The target is a DUF3303 domain-containing protein from an Ignavibacteriota bacterium: MDRYLVESIHTKEEYLKLNRCIDARGYITHCDWGCTSGIHTGWVIIEADSEFEALLSVPPLVRRNARAVRLNKFTPGMIQSFHEKEINT

The starting binder is a 90-residue helical minibinder: QNLYLKMLINNAKKKGFNKLAIILEEFKKEIKKYAKLINESIFKEYDIVIEIAEKILILSKKNKKKIKKLVKKAKKKAKKVIKKLKKLAQ

The two are predicted to dock like this:
Amino acid sequence: MDRYLVESIHTKEEYLKLNRCIDARGYITHCDWGCTSGIHTGWVIIEADSEFEALLSVPPLVRRNARAVRLNKFTPGMIQSFHEKEINT
Amino acid sequence: QNLYLKMLINNAKKKGFNKLAIILEEFKKEIKKYAKLINESIFKEYDIVIEIAEKILILSKKNKKKIKKLVKKAKKKAKKVIKKLKKLAQ
Repeated sequence: MDRYLVESIHTKEEYLKLNRCIDARGYITHCDWGCTSGIHTGWVIIEADSEFEALLSVPPLVRRNARAVRLNKFTPGMIQSFHEKEINT
Repeated sequence: QNLYLKMLINNAKKKGFNKLAIILEEFKKEIKKYAKLINESIFKEYDIVIEIAEKILILSKKNKKKIKKLVKKAKKKAKKVIKKLKKLAQ
């Protein structure tokens, strides 16, 4: 199970259509949106076993221009390990 | 997790569409079994199931005949998606 950032780029019409769908309101309030900054994009982090499974979590209205990116989290220990590896090579 | 499908299932339960909720729960469970094999080829058929569920959820429960017909269609389409995923596993 990995974490995926799902990014859905949408038109104003697609967003308005999604907003009218009562079943999608929970999705809208769960996601983060860039529209107030002029960026017509929604973002959500989803746990999934593949990129395509993560994309299934997106309503059909906004999935066509969605992509899922597998996320990595770097801990301080991992960062320190990277530095030690560079020094020793 | 399948965020939107989970929300559709919860809404079906809240509105008393119990047969739809059962079909979607089983669909979600079966999709998860093949999660690593999912590709874009199943999206179209998957979306048909989702769209039928959305159609049911906006109906008044007074529409008993229409709801029964759509629930039966949703079950049939969900089975088609799972059959397609089983082929990918082979």

On one side of the site, target Asp23, Gly26, Tyr27 and His30 meet the binder's first helix. On the other, the binder's third helix covers a hydrophobic patch formed by target Phe52, Leu55 and Leu56, and reaches the loop carrying Pro60 and Arg63. The second helix faces the target's acidic Asp49 and Glu53. All structures and binding changes here come from computation, not experiment.

Each mutant edits the parent sequence, meaning the best binder so far, and is compared with it.

## Mutant 1: positions 2 and 47

Asn2→Val with Asp47→Glu is predicted to be severely damaging, and no reliable complex emerges. Binder Asn2 only grazes the target, whereas Asp47 rests on target Pro60 and forms a salt bridge with Arg63. The longer glutamate may misplace that charge, though the valine could also be responsible.

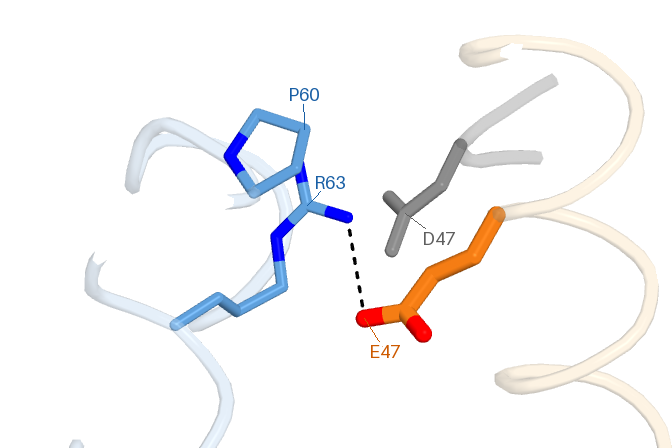
Asp47→Glu beside target Pro60 and Arg63, with the old side chain gray, the new one orange and target residues blue. Only one of the repeated predictions is pictured each time, with dashes for its possible hydrogen bonds; a bond that most other predictions lack is treated as absent in the text.

## Mutant 2: positions 1, 18 and 40

Gln1→Ser, Asn18→Thr and Glu40→Lys together are predicted to boost binding, and all are carried forward. Binder Ser1 keeps the backbone hydrogen bonds to target Glu47 and Ser57, position 18 stays off the interface, and Lys40 lies against target Phe52 as the glutamate did. These unchanged contacts do not explain the gain.

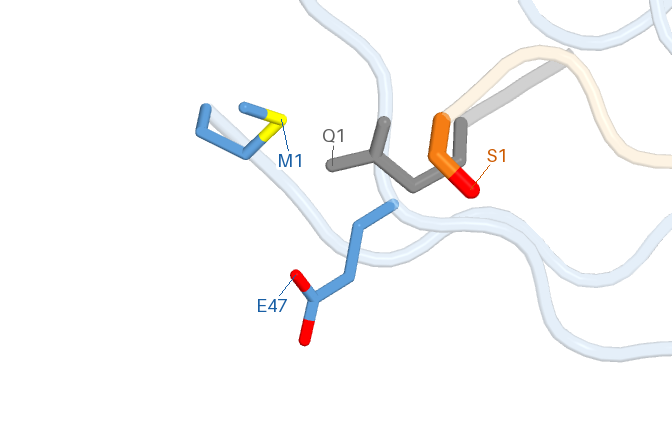
Gln1→Ser with target Met1 and Glu47.

## Mutant 3: positions 43, 46 and 57

Combining Phe43→Met, Tyr46→Gly and Leu57→Phe is predicted to diminish binding sharply, leaving the placement uncertain. In the parent sequence, Phe43 covers target Phe52, Leu55, Leu56 and Arg63, Tyr46 adds to the cover of Leu56, and Leu57 touches Asp23. Stripping rings from the hydrophobic patch is a plausible cause, as is putting flexible glycine in a helix.

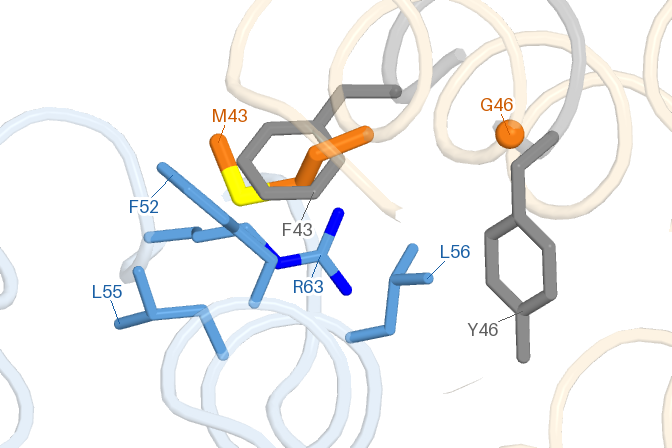
Phe43→Met and Tyr46→Gly with target Phe52, Leu55, Leu56 and Arg63.

## Mutant 4: positions 38 and 40

Ile38→Ser plus Lys40→Glu is predicted to be damaging. From a binder loop, Ile38 nestles against target Phe52, Glu53 and Leu56; the small, polar serine merely brushes Phe52. The restored Glu40 makes no lasting contact. Both edits uncover the same patch, so either could contribute.

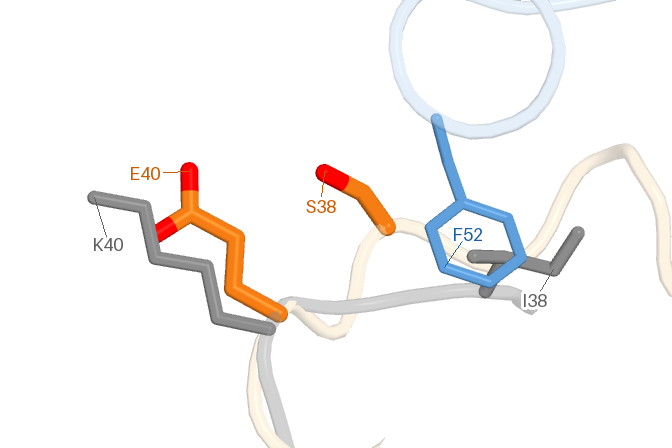
Ile38→Ser and Lys40→Glu near target Phe52, with the old binder laid onto the new pose.

## Mutant 5: position 4

Tyr4→Glu is predicted to diminish binding. The tyrosine, in the binder's first helix, lies against target Ala24, Pro59 and Pro60. Glutamate keeps Ala24 and hydrogen bonds to the backbone of Gly26 and Tyr27, but leaves the prolines. Binder Leu3 and Met7 also lose target Tyr27, and Leu8 loses Asp23. An acid so near target Asp23 is probably a poor match.

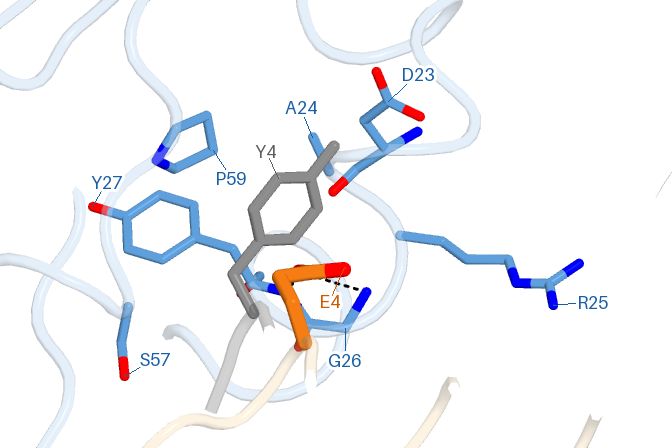
Tyr4→Glu among target residues including Asp23, Ala24, Gly26, Tyr27 and Pro59.

## Mutant 6: positions 3, 4 and 31

With Leu3→Lys, Tyr4→Phe and Ile31→Phe, binding is predicted to diminish greatly, and the binder finds no convincing position. Its Leu3 had packed against target Tyr27 and His30, where a charge may be costly to bury. Position 4 loses only a hydroxyl, while position 31, at the fringe of target Leu56, gains bulk. Their effects cannot be separated.

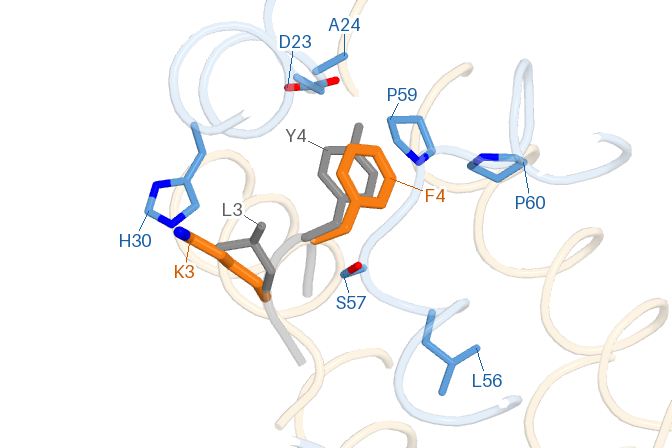
Tyr4→Phe and Leu3→Lys among target residues including Ala24, His30, Pro59 and Pro60.

## Mutant 7: position 4

Tyr4→Arg is predicted to be advantageous and joins the parent sequence. Arginine gives up target Ala24 and Pro60, but runs along Ser57, Val58 and Pro59, forms a salt bridge with Asp23, and hydrogen bonds to the backbone of Leu56 and Val58. This bridging of the site apparently outweighs the nearby positive charge of target Arg63. Binder Leu3 also gains target Ile46 and Ser57, while Met7 trades Tyr27 for Ile22.

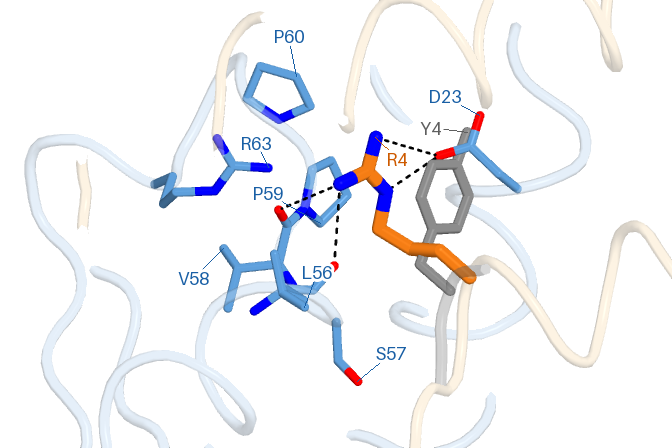
Tyr4→Arg among target residues including Asp23, Leu56, Val58, Pro59 and Arg63.

## Mutant 8: position 51

The prediction for Glu51→Phe is diminished binding. Neither side chain, in the binder's third helix, makes steady contact with the target, so the effect is presumably indirect. Binder Arg4 loses packing against target Asp23 and Val58, and Met7 loses Ile22, but the contacts do not show why.

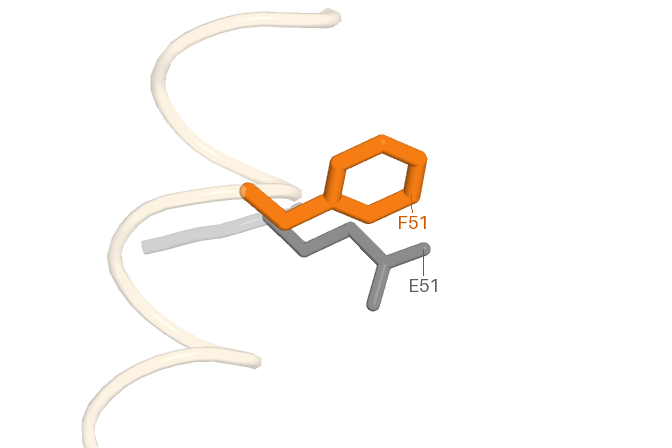
Glu51→Phe, with no target residue close enough to be drawn.

## Mutant 9: position 3

Leu3→Phe is predicted to be damaging. The ring keeps the leucine's packing with target Tyr27, His30, Ile46 and Ser57 and adds Gly26, but the backbone hydrogen bond to Ser57 disappears. Further along, binder Met7 and Leu8 lose target Ile22, and Leu8 also loses Asp23. The extra bulk seems to unseat the first helix.

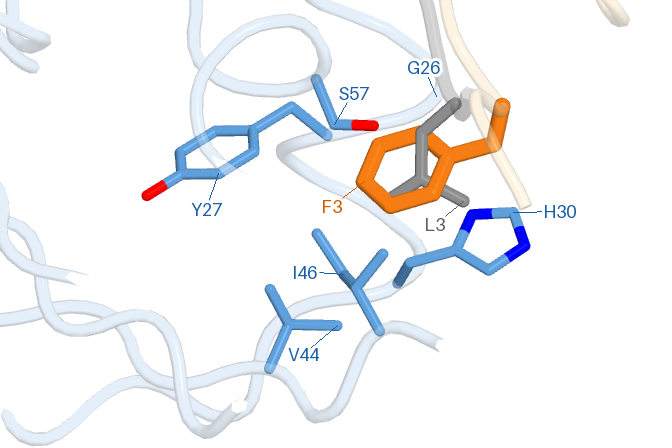
Leu3→Phe with target Gly26, Tyr27, His30, Val44, Ile46 and Ser57.

## Mutant 10: position 32

Lys32→Asn alone is predicted to diminish binding drastically, with no trustworthy complex remaining. From the binder's second helix, the lysine touches target Met1 and forms salt bridges with Asp49 and Glu53. Asparagine has neither the charge nor the reach, which suggests that this pairing anchors the binder.

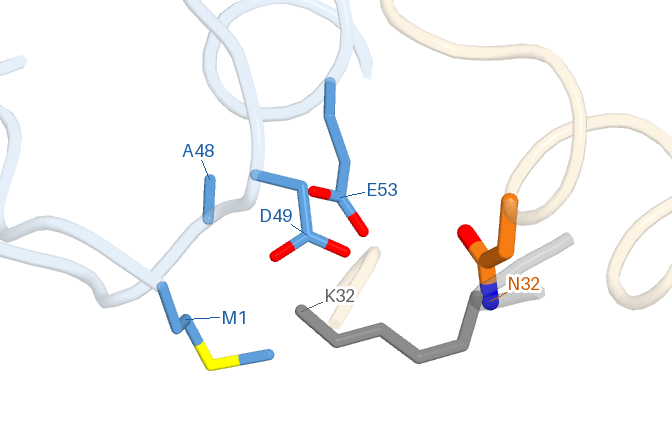
Lys32→Asn with target Met1, Ala48, Asp49 and Glu53.

## Mutant 11: positions 38, 50 and 54

Ile38→Met, Ile50→Asn and Glu54→Phe are jointly predicted to be very damaging, and the binder's position becomes unclear. In the parent sequence, Ile38 contacts target Phe52 and Glu53, and Ile50 touches Asp23. Binder Glu54 lies against target Cys21 and Ile22 and hydrogen bonds to the backbone of Ile22 and Asp23. Phenylalanine cannot make those bonds, although the other edits may matter as much.

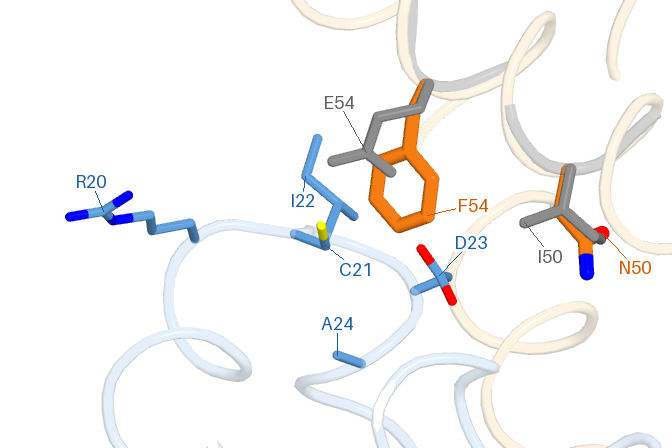
Glu54→Phe and Ile50→Asn near target Arg20 through Ala24, with the mutant laid onto the earlier design's pose.

## Mutant 12: positions 11 and 43

Together, Asn11→Val and Phe43→Tyr are predicted to boost binding, giving a new parent sequence. Binder Val11 meets target Ile22 as the asparagine did, but with a better-matched hydrophobic surface. Binder Tyr43 keeps target Phe52, Leu56 and Arg63, lets go of Leu55, and adds a hydrogen bond to the Phe52 backbone. Either edit could supply the gain.

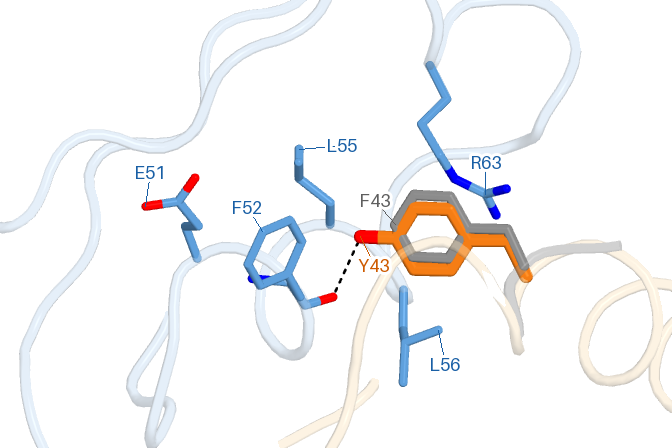
Phe43→Tyr with target Glu51, Phe52, Leu55, Leu56 and Arg63.

## Mutant 13: position 4

Arg4→Tyr is predicted to be strongly damaging. Tyrosine returns to target Ala24 and Pro60 and hydrogen bonds to Asp23, but the salt bridge and the bonds to the Leu56 and Val58 backbone are gone. Binder Met7, Leu8 and Val11 all lose target Ile22, suggesting that arginine also positions the helix for that packing.

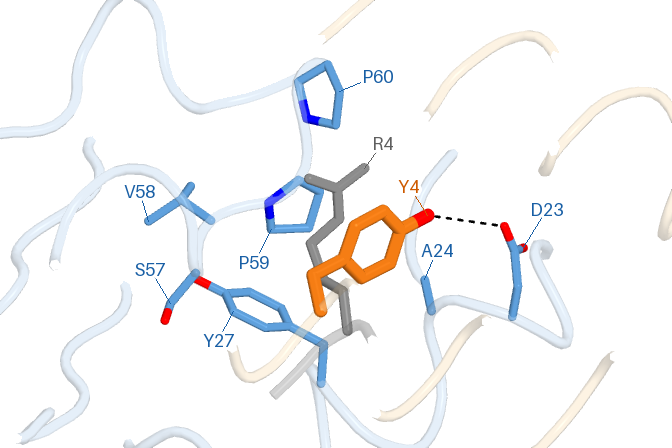
Arg4→Tyr among target residues including Asp23, Ala24, Val58, Pro59 and Pro60.

## Mutant 14: positions 8 and 54

Leu8→Ala with Glu54→Val is predicted to diminish binding. Alanine falls short of target Ile22 and Asp23, which the leucine covered. Valine touches target Cys21 and Asp23 and removes a like-charge pairing with the latter, but forfeits the glutamate's hydrogen bonds to the backbone. Both edits plausibly loosen the hold around target Ile22.

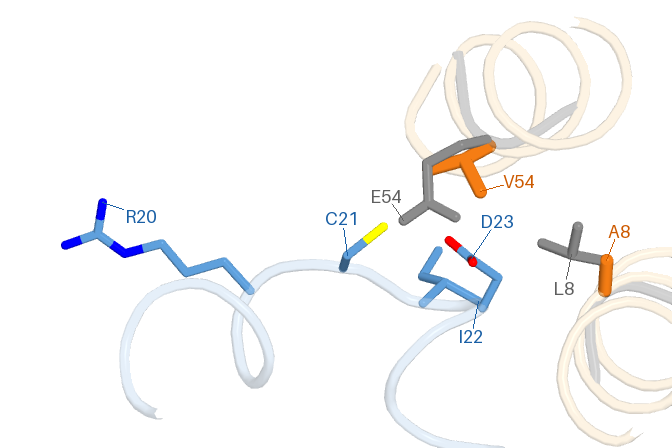
Glu54→Val and Leu8→Ala with target Arg20, Cys21, Ile22 and Asp23.

## Mutant 15: positions 8, 47 and 54

Leu8→Ile, Asp47→His and Glu54→Arg are predicted to diminish binding severely, yielding no dependable arrangement. Histidine removes the acid paired with target Arg63, and isoleucine reshapes the contact with target Ile22. Arginine might seem suited to target Asp23, but it cannot accept hydrogen bonds from the backbone as glutamate can. No single cause is isolated.

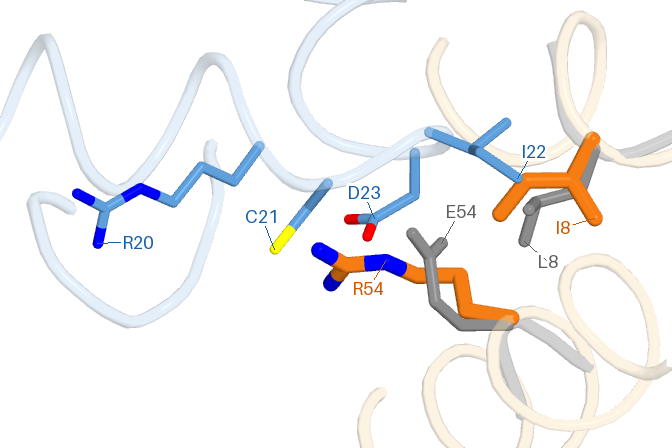
Glu54→Arg and Leu8→Ile near target Arg20 through Asp23, with the mutant laid onto the earlier design's pose.

## Mutant 16: position 43

Tyr43→Gln is predicted to be tolerated, with binding essentially unchanged, so the parent sequence keeps tyrosine. Glutamine loses target Arg63 but still packs against Phe52 and Leu56 and hydrogen bonds to the Phe52 backbone. A ring appears dispensable here when those interactions survive.

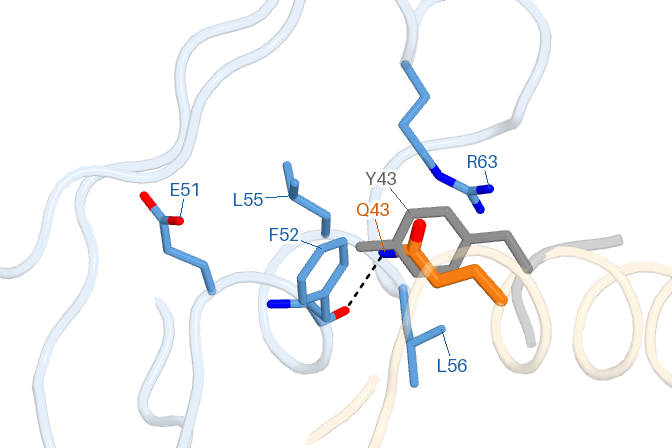
Tyr43→Gln with target Glu51, Phe52, Leu55, Leu56 and Arg63.

## Mutant 17: positions 4, 46 and 57

Arg4→His, Tyr46→Met and Leu57→Phe are predicted to be highly damaging in combination. Binder His4 hydrogen bonds to target Asp23 but lacks the salt bridge and the bonds to the Leu56 and Val58 backbone. Binder Met46 still covers target Leu56, while Phe57 meets Asp23 instead of Ile22. Losing arginine fits the earlier results, though the other edits may contribute.

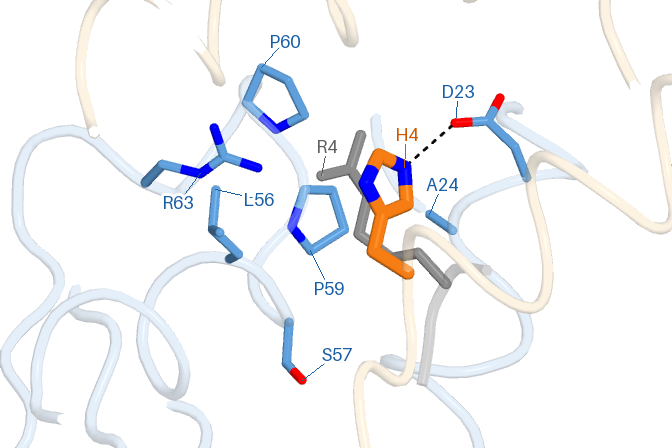
Arg4→His among target residues including Asp23, Leu56, Ser57, Pro59 and Pro60.

## The overall best design

Mutant 12 is the best design, with a confidently modelled interface and far better predicted binding than the start. It carries Gln1→Ser, Tyr4→Arg, Asn11→Val, Asn18→Thr, Glu40→Lys and Phe43→Tyr: SNLRLKMLINVAKKKGFTKLAIILEEFKKEIKKYAKLINKSIYKEYDIVIEIAEKILILSKKNKKKIKKLVKKAKKKAKKVIKKLKKLAQ

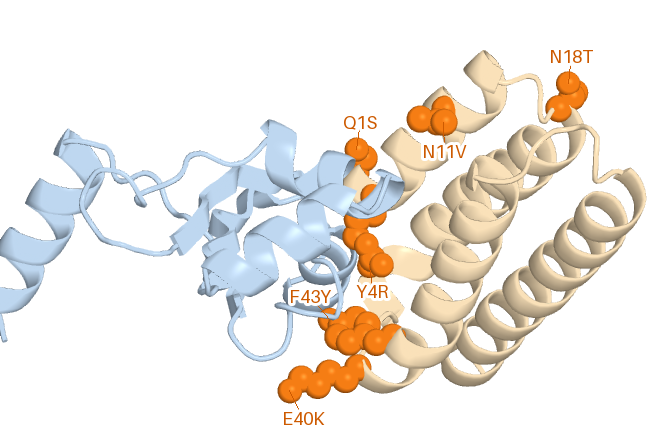
The whole final complex, with the target pale blue, the binder pale orange and side chains that differ from the start as orange spheres.

## What this target wants

The predictions most clearly favor long, positive side chains at two binder positions: Arg4, linking target Asp23 to the backbone of Leu56 and Val58, and Lys32, facing target Asp49 and Glu53. They prefer leucine to phenylalanine at position 3, and accept tyrosine or glutamine at 43, both able to pack on target Phe52 and bond to its backbone.

Less directly, from contacts and combined edits, they favor hydrophobic binder residues around target Ile22 (Met7, Leu8, Val11 and Leu57) and over the Phe52 and Leu56 patch (Ile38 and Tyr46). They also support keeping binder Asp47 opposite target Arg63, and Glu54 against the backbone of target Ile22 and Asp23.

They argue against an acid or a ring in place of binder Arg4, a short neutral residue at 32, and trimming the hydrophobic side chains that cover the target. Even position 51, which makes no steady contact, is predicted to do better with glutamate than with phenylalanine.